# Designing a minibinder for the Klausavirus tail assembly chaperone

Target, the tail assembly chaperone from Klausavirus: MTETTETTYGTIPAAPVAADAPAPAFYTPQHTEPEDREETPLDALRAEAKKSLERFVTWKVDGRDGWAATFSTIIEPEDVKRYQKNAQGKRKNVQDADQIVAAGQPLVENNRAILRNGKKVAASDGTDLTFGHNEFQELFGGTGALDAVRAFLGAGQLLSWGGALFEEAGYGAEVEAVDPLKS

Starting binder: SYKYVEYTYILEDENGEEQEFTDTIAVPESYDPDNISQELVLIFKIYKELKGEYPDYLVDISLN

In silico complex, binder last:
Amino acid sequence: MTETTETTYGTIPAAPVAADAPAPAFYTPQHTEPEDREETPLDALRAEAKKSLERFVTWKVDGRDGWAATFSTIIEPEDVKRYQKNAQGKRKNVQDADQIVAAGQPLVENNRAILRNGKKVAASDGTDLTFGHNEFQELFGGTGALDAVRAFLGAGQLLSWGGALFEEAGYGAEVEAVDPLKS
Amino acid sequence: SYKYVEYTYILEDENGEEQEFTDTIAVPESYDPDNISQELVLIFKIYKELKGEYPDYLVDISLN
């Protein structure tokens, strides 16, 4: 029993072997057609152009063990203006804008999943359950998504999450607070 | 240079009674409270600080 050769096997599951599995990788003959030239920096840029820069954040719901929600962090400037206008409504003074509306709208619009113990919850129609979905709204507040999110998070957490989402989207750099106790 | 924004927060004590507090936070002179995204980001930063200090007792925050 010689032995040691099989240590390589510890590294390579004999099973998939793959019998000749690597051969598909050697199928590179298809490369002959496009590669009269080296890959250029422009080719690398073309590959980057196919990638999305969209980022996501997931936050745990304080007060609801095991529950979390995932959001896209993309907020366009015209959407910020719309949120501010909707929060102001018919009020004459900008400072009277409804903060719950301003924070809640981006949360509803950017929510992509609700999670239980790290797994996406599916709605009855087979899609991912979100704050904007009818079933979520019926469970937490039958007058609309914003009321449902407020019931789900509470007002304080809703405001905090709205602010956090704006920050993740790149807004509010002007309010990098100096620690009052240290400054 | 900086300016100060006053805020109010409410804590619930062990007896379930709400207590109101006022403090200030320094922000850059460029801070615009009429810009809702800036105002909400400031609320988030205050909330995070207070939640870290009073994890089970923080009830509410408002800017003055």

All structures here are computed, and every effect on binding is a prediction drawn from them rather than a measurement.

## Along the binder's helix

Binder I36 rests against target Q84 and A102, and its backbone hydrogen-bonds to Q84. Suppose someone swaps in I36T. Would that be an upgrade for predicted binding?

Result: No, a large downgrade. The variant has no reliable modelled placement on the target. Threonine is smaller and more polar, so it probably gives up useful nonpolar packing.

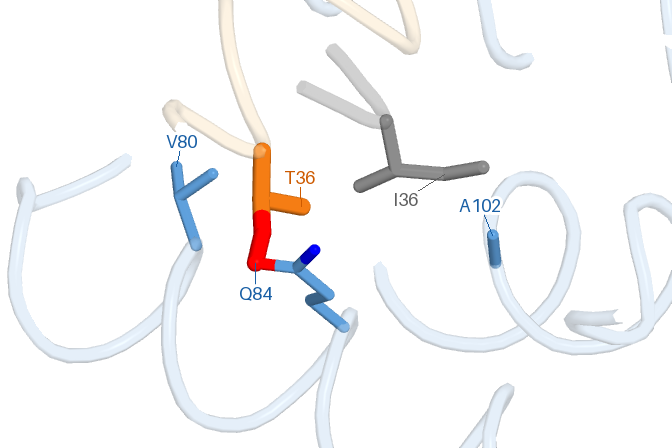
I36T near target V80, Q84 and A102, with the old side chain gray, the new one orange and target residues blue. Dashes in these pictures mark polar contacts in a single prediction; the text counts only contacts that most of the models share.

Binder S37 lies against target F166. What does S37R do to the computed strength of the complex?

Result: It weakens it greatly, leaving no trustworthy binding pose. A long, charged side chain may be hard to accommodate beside that aromatic ring.

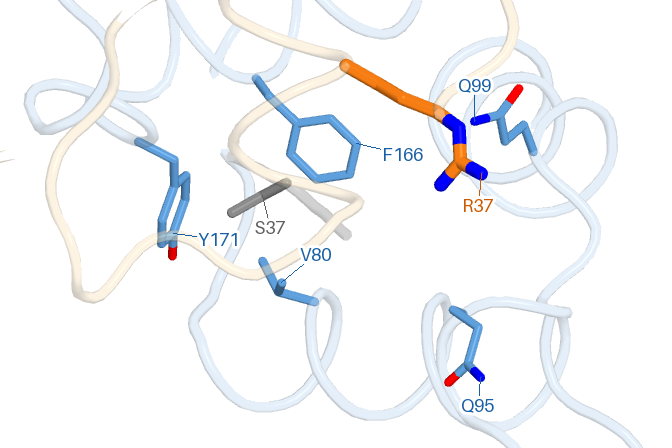
S37R, overlaid on the earlier design's pose, with target V80, Q95, Q99, F166 and Y171.

Binder K45 forms a salt bridge with target E167 and touches target V175. Does K45A make the binder stick better in the model?

Result: No, predicted binding gets worse. Alanine makes no lasting contact, and binder P28 also loses target E174. Losing both the charge pairing and the packing of lysine's long stem is the likely cost.

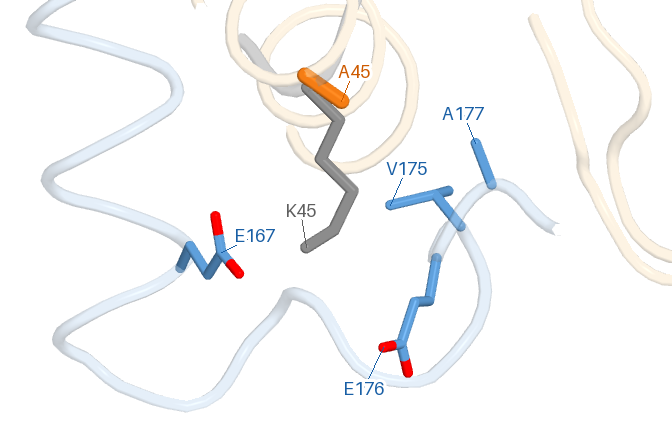
K45A with target E167, V175, E176 and A177.

Binder F44 covers target S160, G163, A164 and E167. Should we expect F44D to boost binding?

Result: Yes, a boost is predicted, and this becomes the best design so far. Aspartate still touches target S160, G163 and A164, and adds a hydrogen bond to S160. That bond and a more compact fit may outweigh the like charge of nearby target E167.

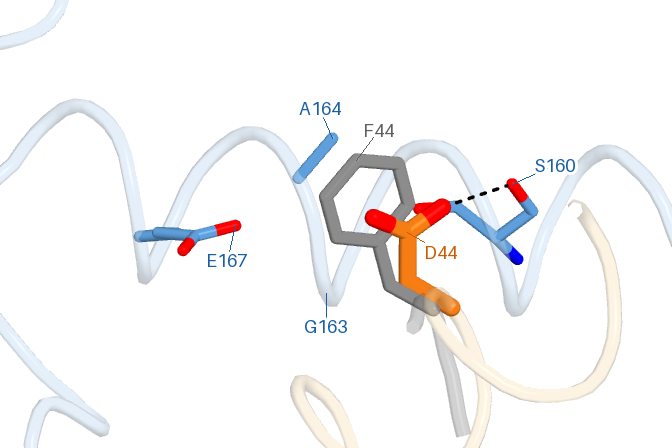
F44D with target S160, G163, A164 and E167.

Binder L40 nestles against target A102, A103 and F166. Would swapping in L40Y be an upgrade for modelled binding?

Result: No, a steep downgrade, with no dependable pose. This nonpolar spot probably fits leucine but has too little room for a rigid ring and its hydroxyl.

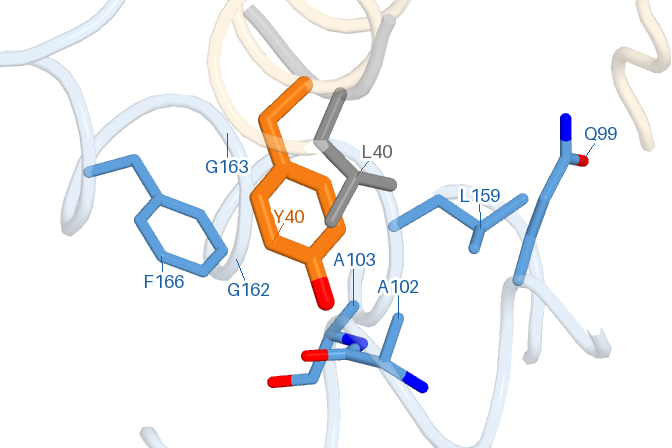
L40Y, overlaid on the earlier design's pose, with target Q99, A102, A103, L159, G162, G163 and F166.

Binder E39 hydrogen-bonds to target Q99. What does E39D do to the predicted strength of the complex?

Result: It weakens it sharply, and the binder's placement becomes uncertain. Aspartate keeps the charge but has less reach and tends to suit helices less well. Either could contribute, though neither is established as the cause.

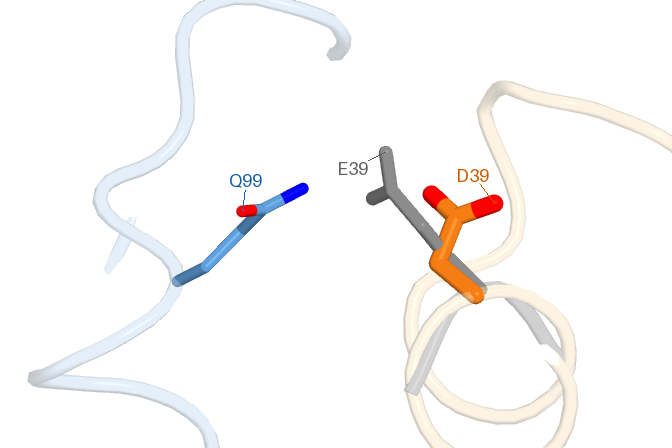
E39D, overlaid on the earlier design's pose, with target Q99.

Back at binder S37, beside target F166, does a negative charge, S37E, make the binder stick better in the model?

Result: No, predicted binding is far worse, again without a credible pose. Since both charge signs fare badly, the likely trouble is burying a charge against a nonpolar surface.

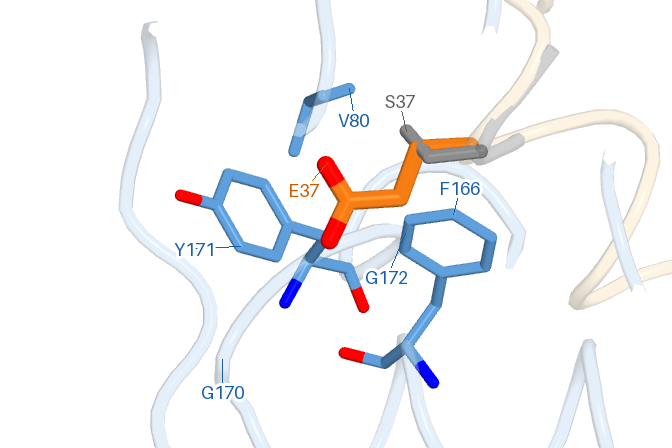
S37E, overlaid on the earlier design's pose, with target V80, F166, G170, Y171 and G172.

## The second strand and the helix face

Binder A26, on the second strand, only grazes target A177 and D179. Should we expect A26Y to boost binding?

Result: No, expect little change. Tyrosine merely brushes target V178, so its extra bulk apparently finds nothing to fill.

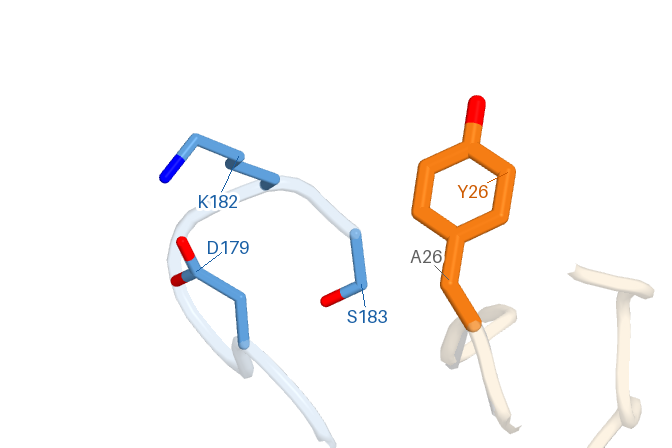
A26Y with target D179, K182 and S183.

Binder S37 is still in place against target F166. Suppose we swap in S37I. Is that an upgrade for predicted binding?

Result: Yes, an upgrade, and S37I joins F44D in the best design so far. Isoleucine touches target V80 and Q84 as well as F166. Binder P28, I36 and L40 gain contact with target V175, Q99 and L159, respectively.

The backbone hydrogen bonds from binder D34 and I36 to target Q84 disappear, as does binder V41's contact with target G172. Filling a greasy patch seems worth those losses, which also fits the poor showing of arginine and glutamate here.

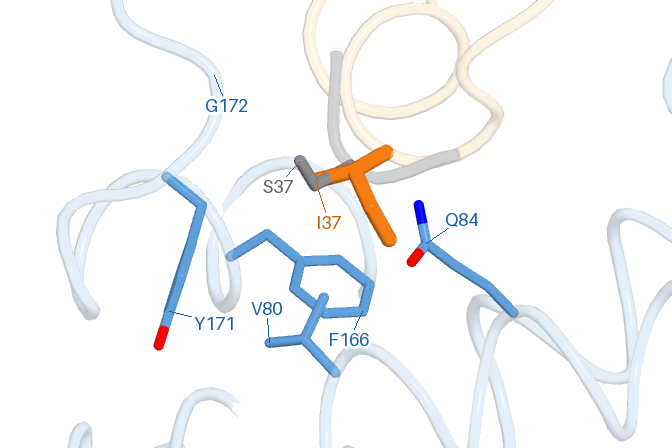
S37I with target V80, Q84, F166, Y171 and G172.

Binder K48 makes only glancing contact with target M1 and A164. What does K48Y do to the computed strength of the complex?

Result: It weakens it greatly. The binder shifts, tyrosine finds no stable partner, and binder Y2 loses target P180. Lysine's faint contacts do not explain so large an effect.

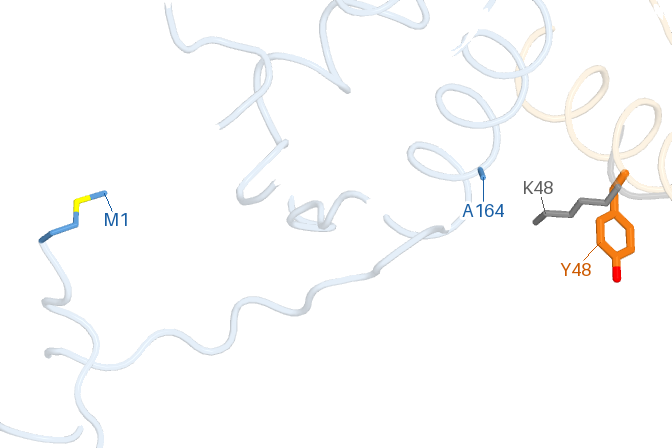
K48Y with target M1 and A164.

Binder E39 still holds its hydrogen bond to target Q99. Does reversing its charge with E39R make the binder stick better in the model?

Result: No, predicted binding stays roughly where it was, so E39 remains. Arginine only skims target Q95 and Q99. Binder K45 gains target A177 and binder Y47 hydrogen-bonds to target D62, while binder P28 loses target V175.

The bond to Q99 thus looks dispensable, and its loss alone is unlikely to explain E39D. Side-chain length or helix preference may matter more than charge.

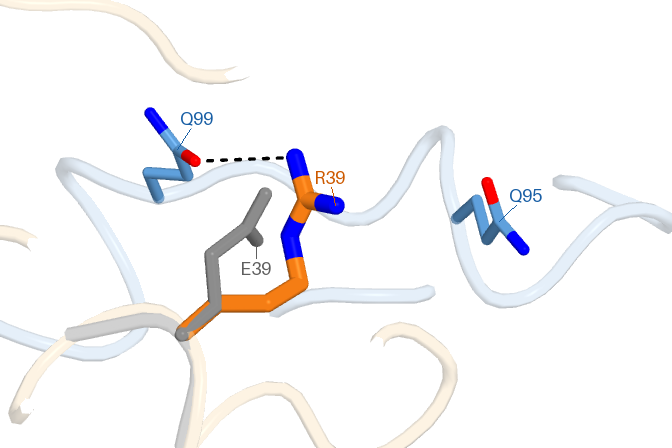
E39R with target Q95 and Q99.

Binder T24, on the second strand, has no persistent contact with the target. Should we expect T24K to boost binding?

Result: No, expect about the same. Lysine finds no partner either, and binder P28 loses target V175. This position probably lies outside the working interface.

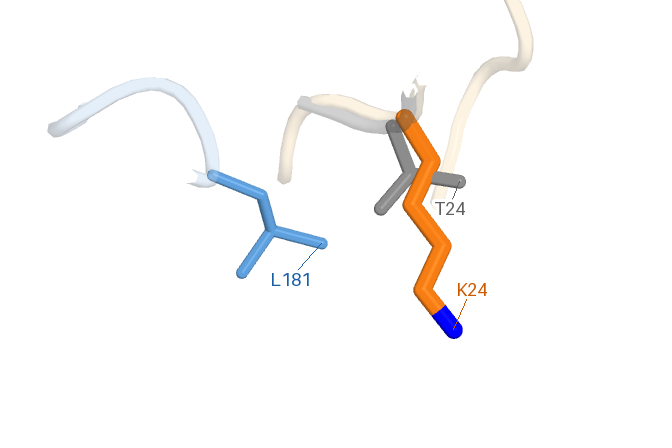
T24K with target L181.

Binder A26 now lightly touches target A177 and V178. Would swapping in A26P be an upgrade for modelled binding?

Result: No, more of a wash. Proline settles against target P180, but the contact seems to add little. Neither change tried at this position is kept.

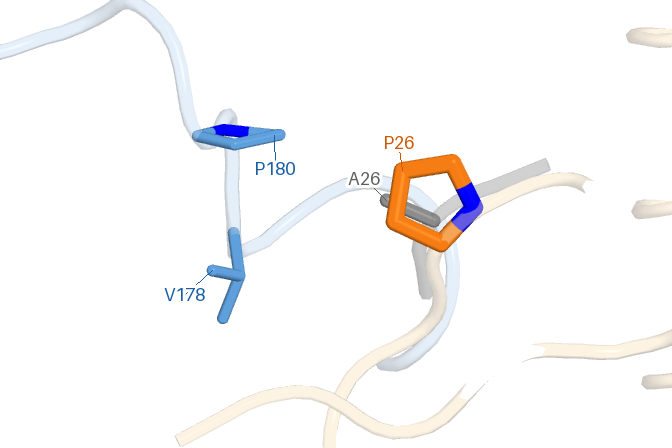
A26P with target V178 and P180.

Binder Y47 lies across target G156, Q157 and S160. What does Y47G do to the predicted strength of the complex?

Result: It weakens it. Glycine keeps none of those contacts, while binder I43 loses target L159 and binder Y2 loses target P180. The ring probably supplies useful packing, and glycine may also loosen the helix.

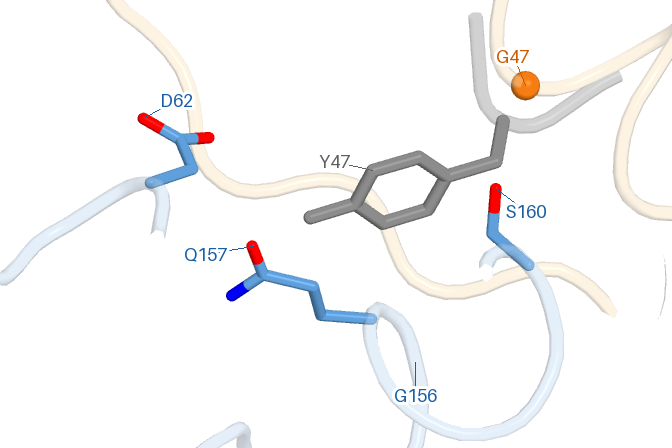
Y47G with target D62, G156, Q157 and S160.

## Across the binder's strands

Binder L58, on the third strand, makes no regular contact with the target. Does L58K make the binder stick better in the model?

Result: Yes, predicted binding improves greatly, and L58K enters the best design so far. Lysine makes no steady contact itself. Nearby, binder D60 gains a hydrogen bond to the backbone of target G156, while binder Y2 and P28 lose target V178 and V175, respectively.

The effect is probably indirect, perhaps through how the strand sits, and the contacts do not fully account for its size.

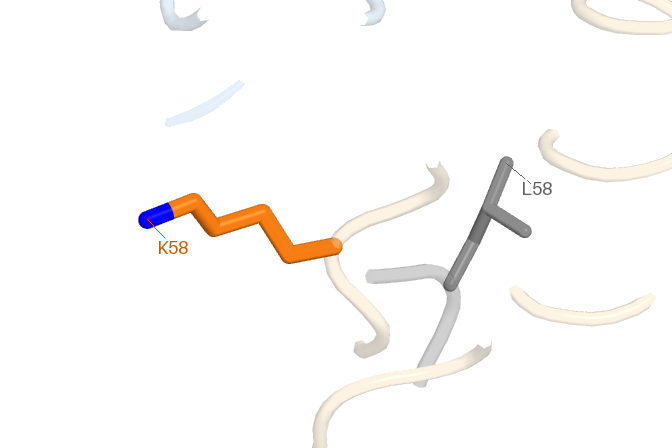
L58K, with no target residue close enough to be drawn.

Binder P28, on the second strand, leans on target E174. Should we expect P28V to boost binding?

Result: No, expect much the same, so proline stays. Valine touches target V175 and forms a backbone hydrogen bond with it, plausibly because it has the amide hydrogen that proline lacks.

Binder A26 also pairs backbones with target A177, and binder I25 and V27 gain target E176 and V175, respectively. Binder V41 loses target E167. More contacts need not mean stronger predicted binding.

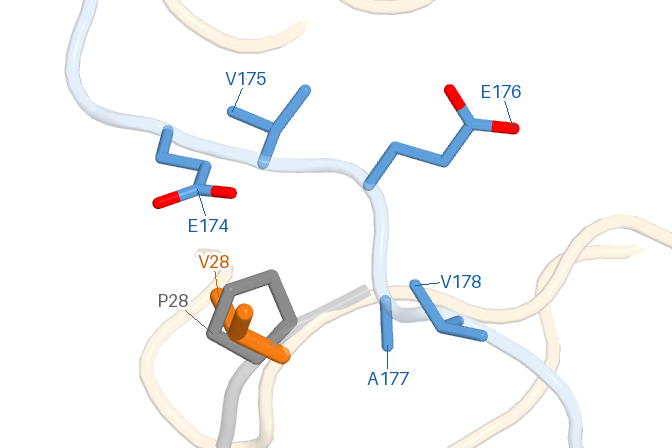
P28V with target E174, V175, E176, A177 and V178.

## What the target asks of a binder

The best design overall carries S37I, F44D and L58K. Its predicted binding is far better than the starting binder's, and its interface is modelled with confidence.

Final binder: SYKYVEYTYILEDENGEEQEFTDTIAVPESYDPDNIIQELVLIDKIYKELKGEYPDYKVDISLN

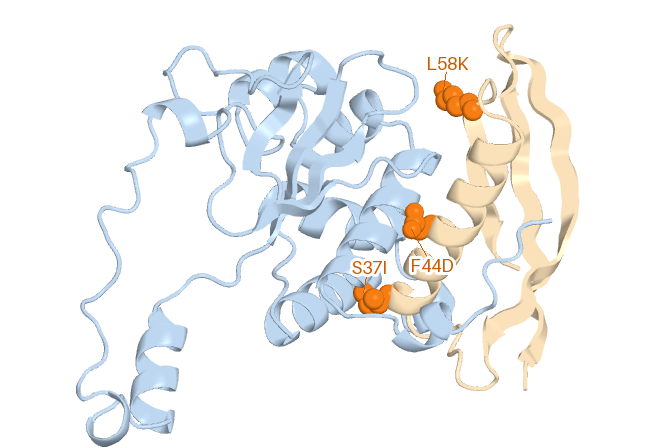
The whole final complex, with the target pale blue, the binder pale orange and side chains that differ from the start as orange spheres.

The predictions favor a helix with well-fitted nonpolar side chains at binder positions 36, 37 and 40, covering the target surface around V80, A102, A103, L159 and F166. Binder V41, L42 and I43 extend that packing to target V175 and L159, though they are untested.

Farther along, the predictions favor aspartate over phenylalanine at binder 44, facing target S160. They also favor keeping binder K45 opposite target E167, and binder Y47 over target G156, Q157 and S160. Binder 39 accepts a long side chain of either charge. Away from the helix, lysine is favored at binder 58, apparently indirectly, while the changes tried at binder 24, 26 and 28 make little difference.

The changes to avoid in the binder, by these predictions, are threonine at 36, a charge at 37, aspartate at 39, tyrosine at 40 or 48, and stripping back the side chains at 45 or 47.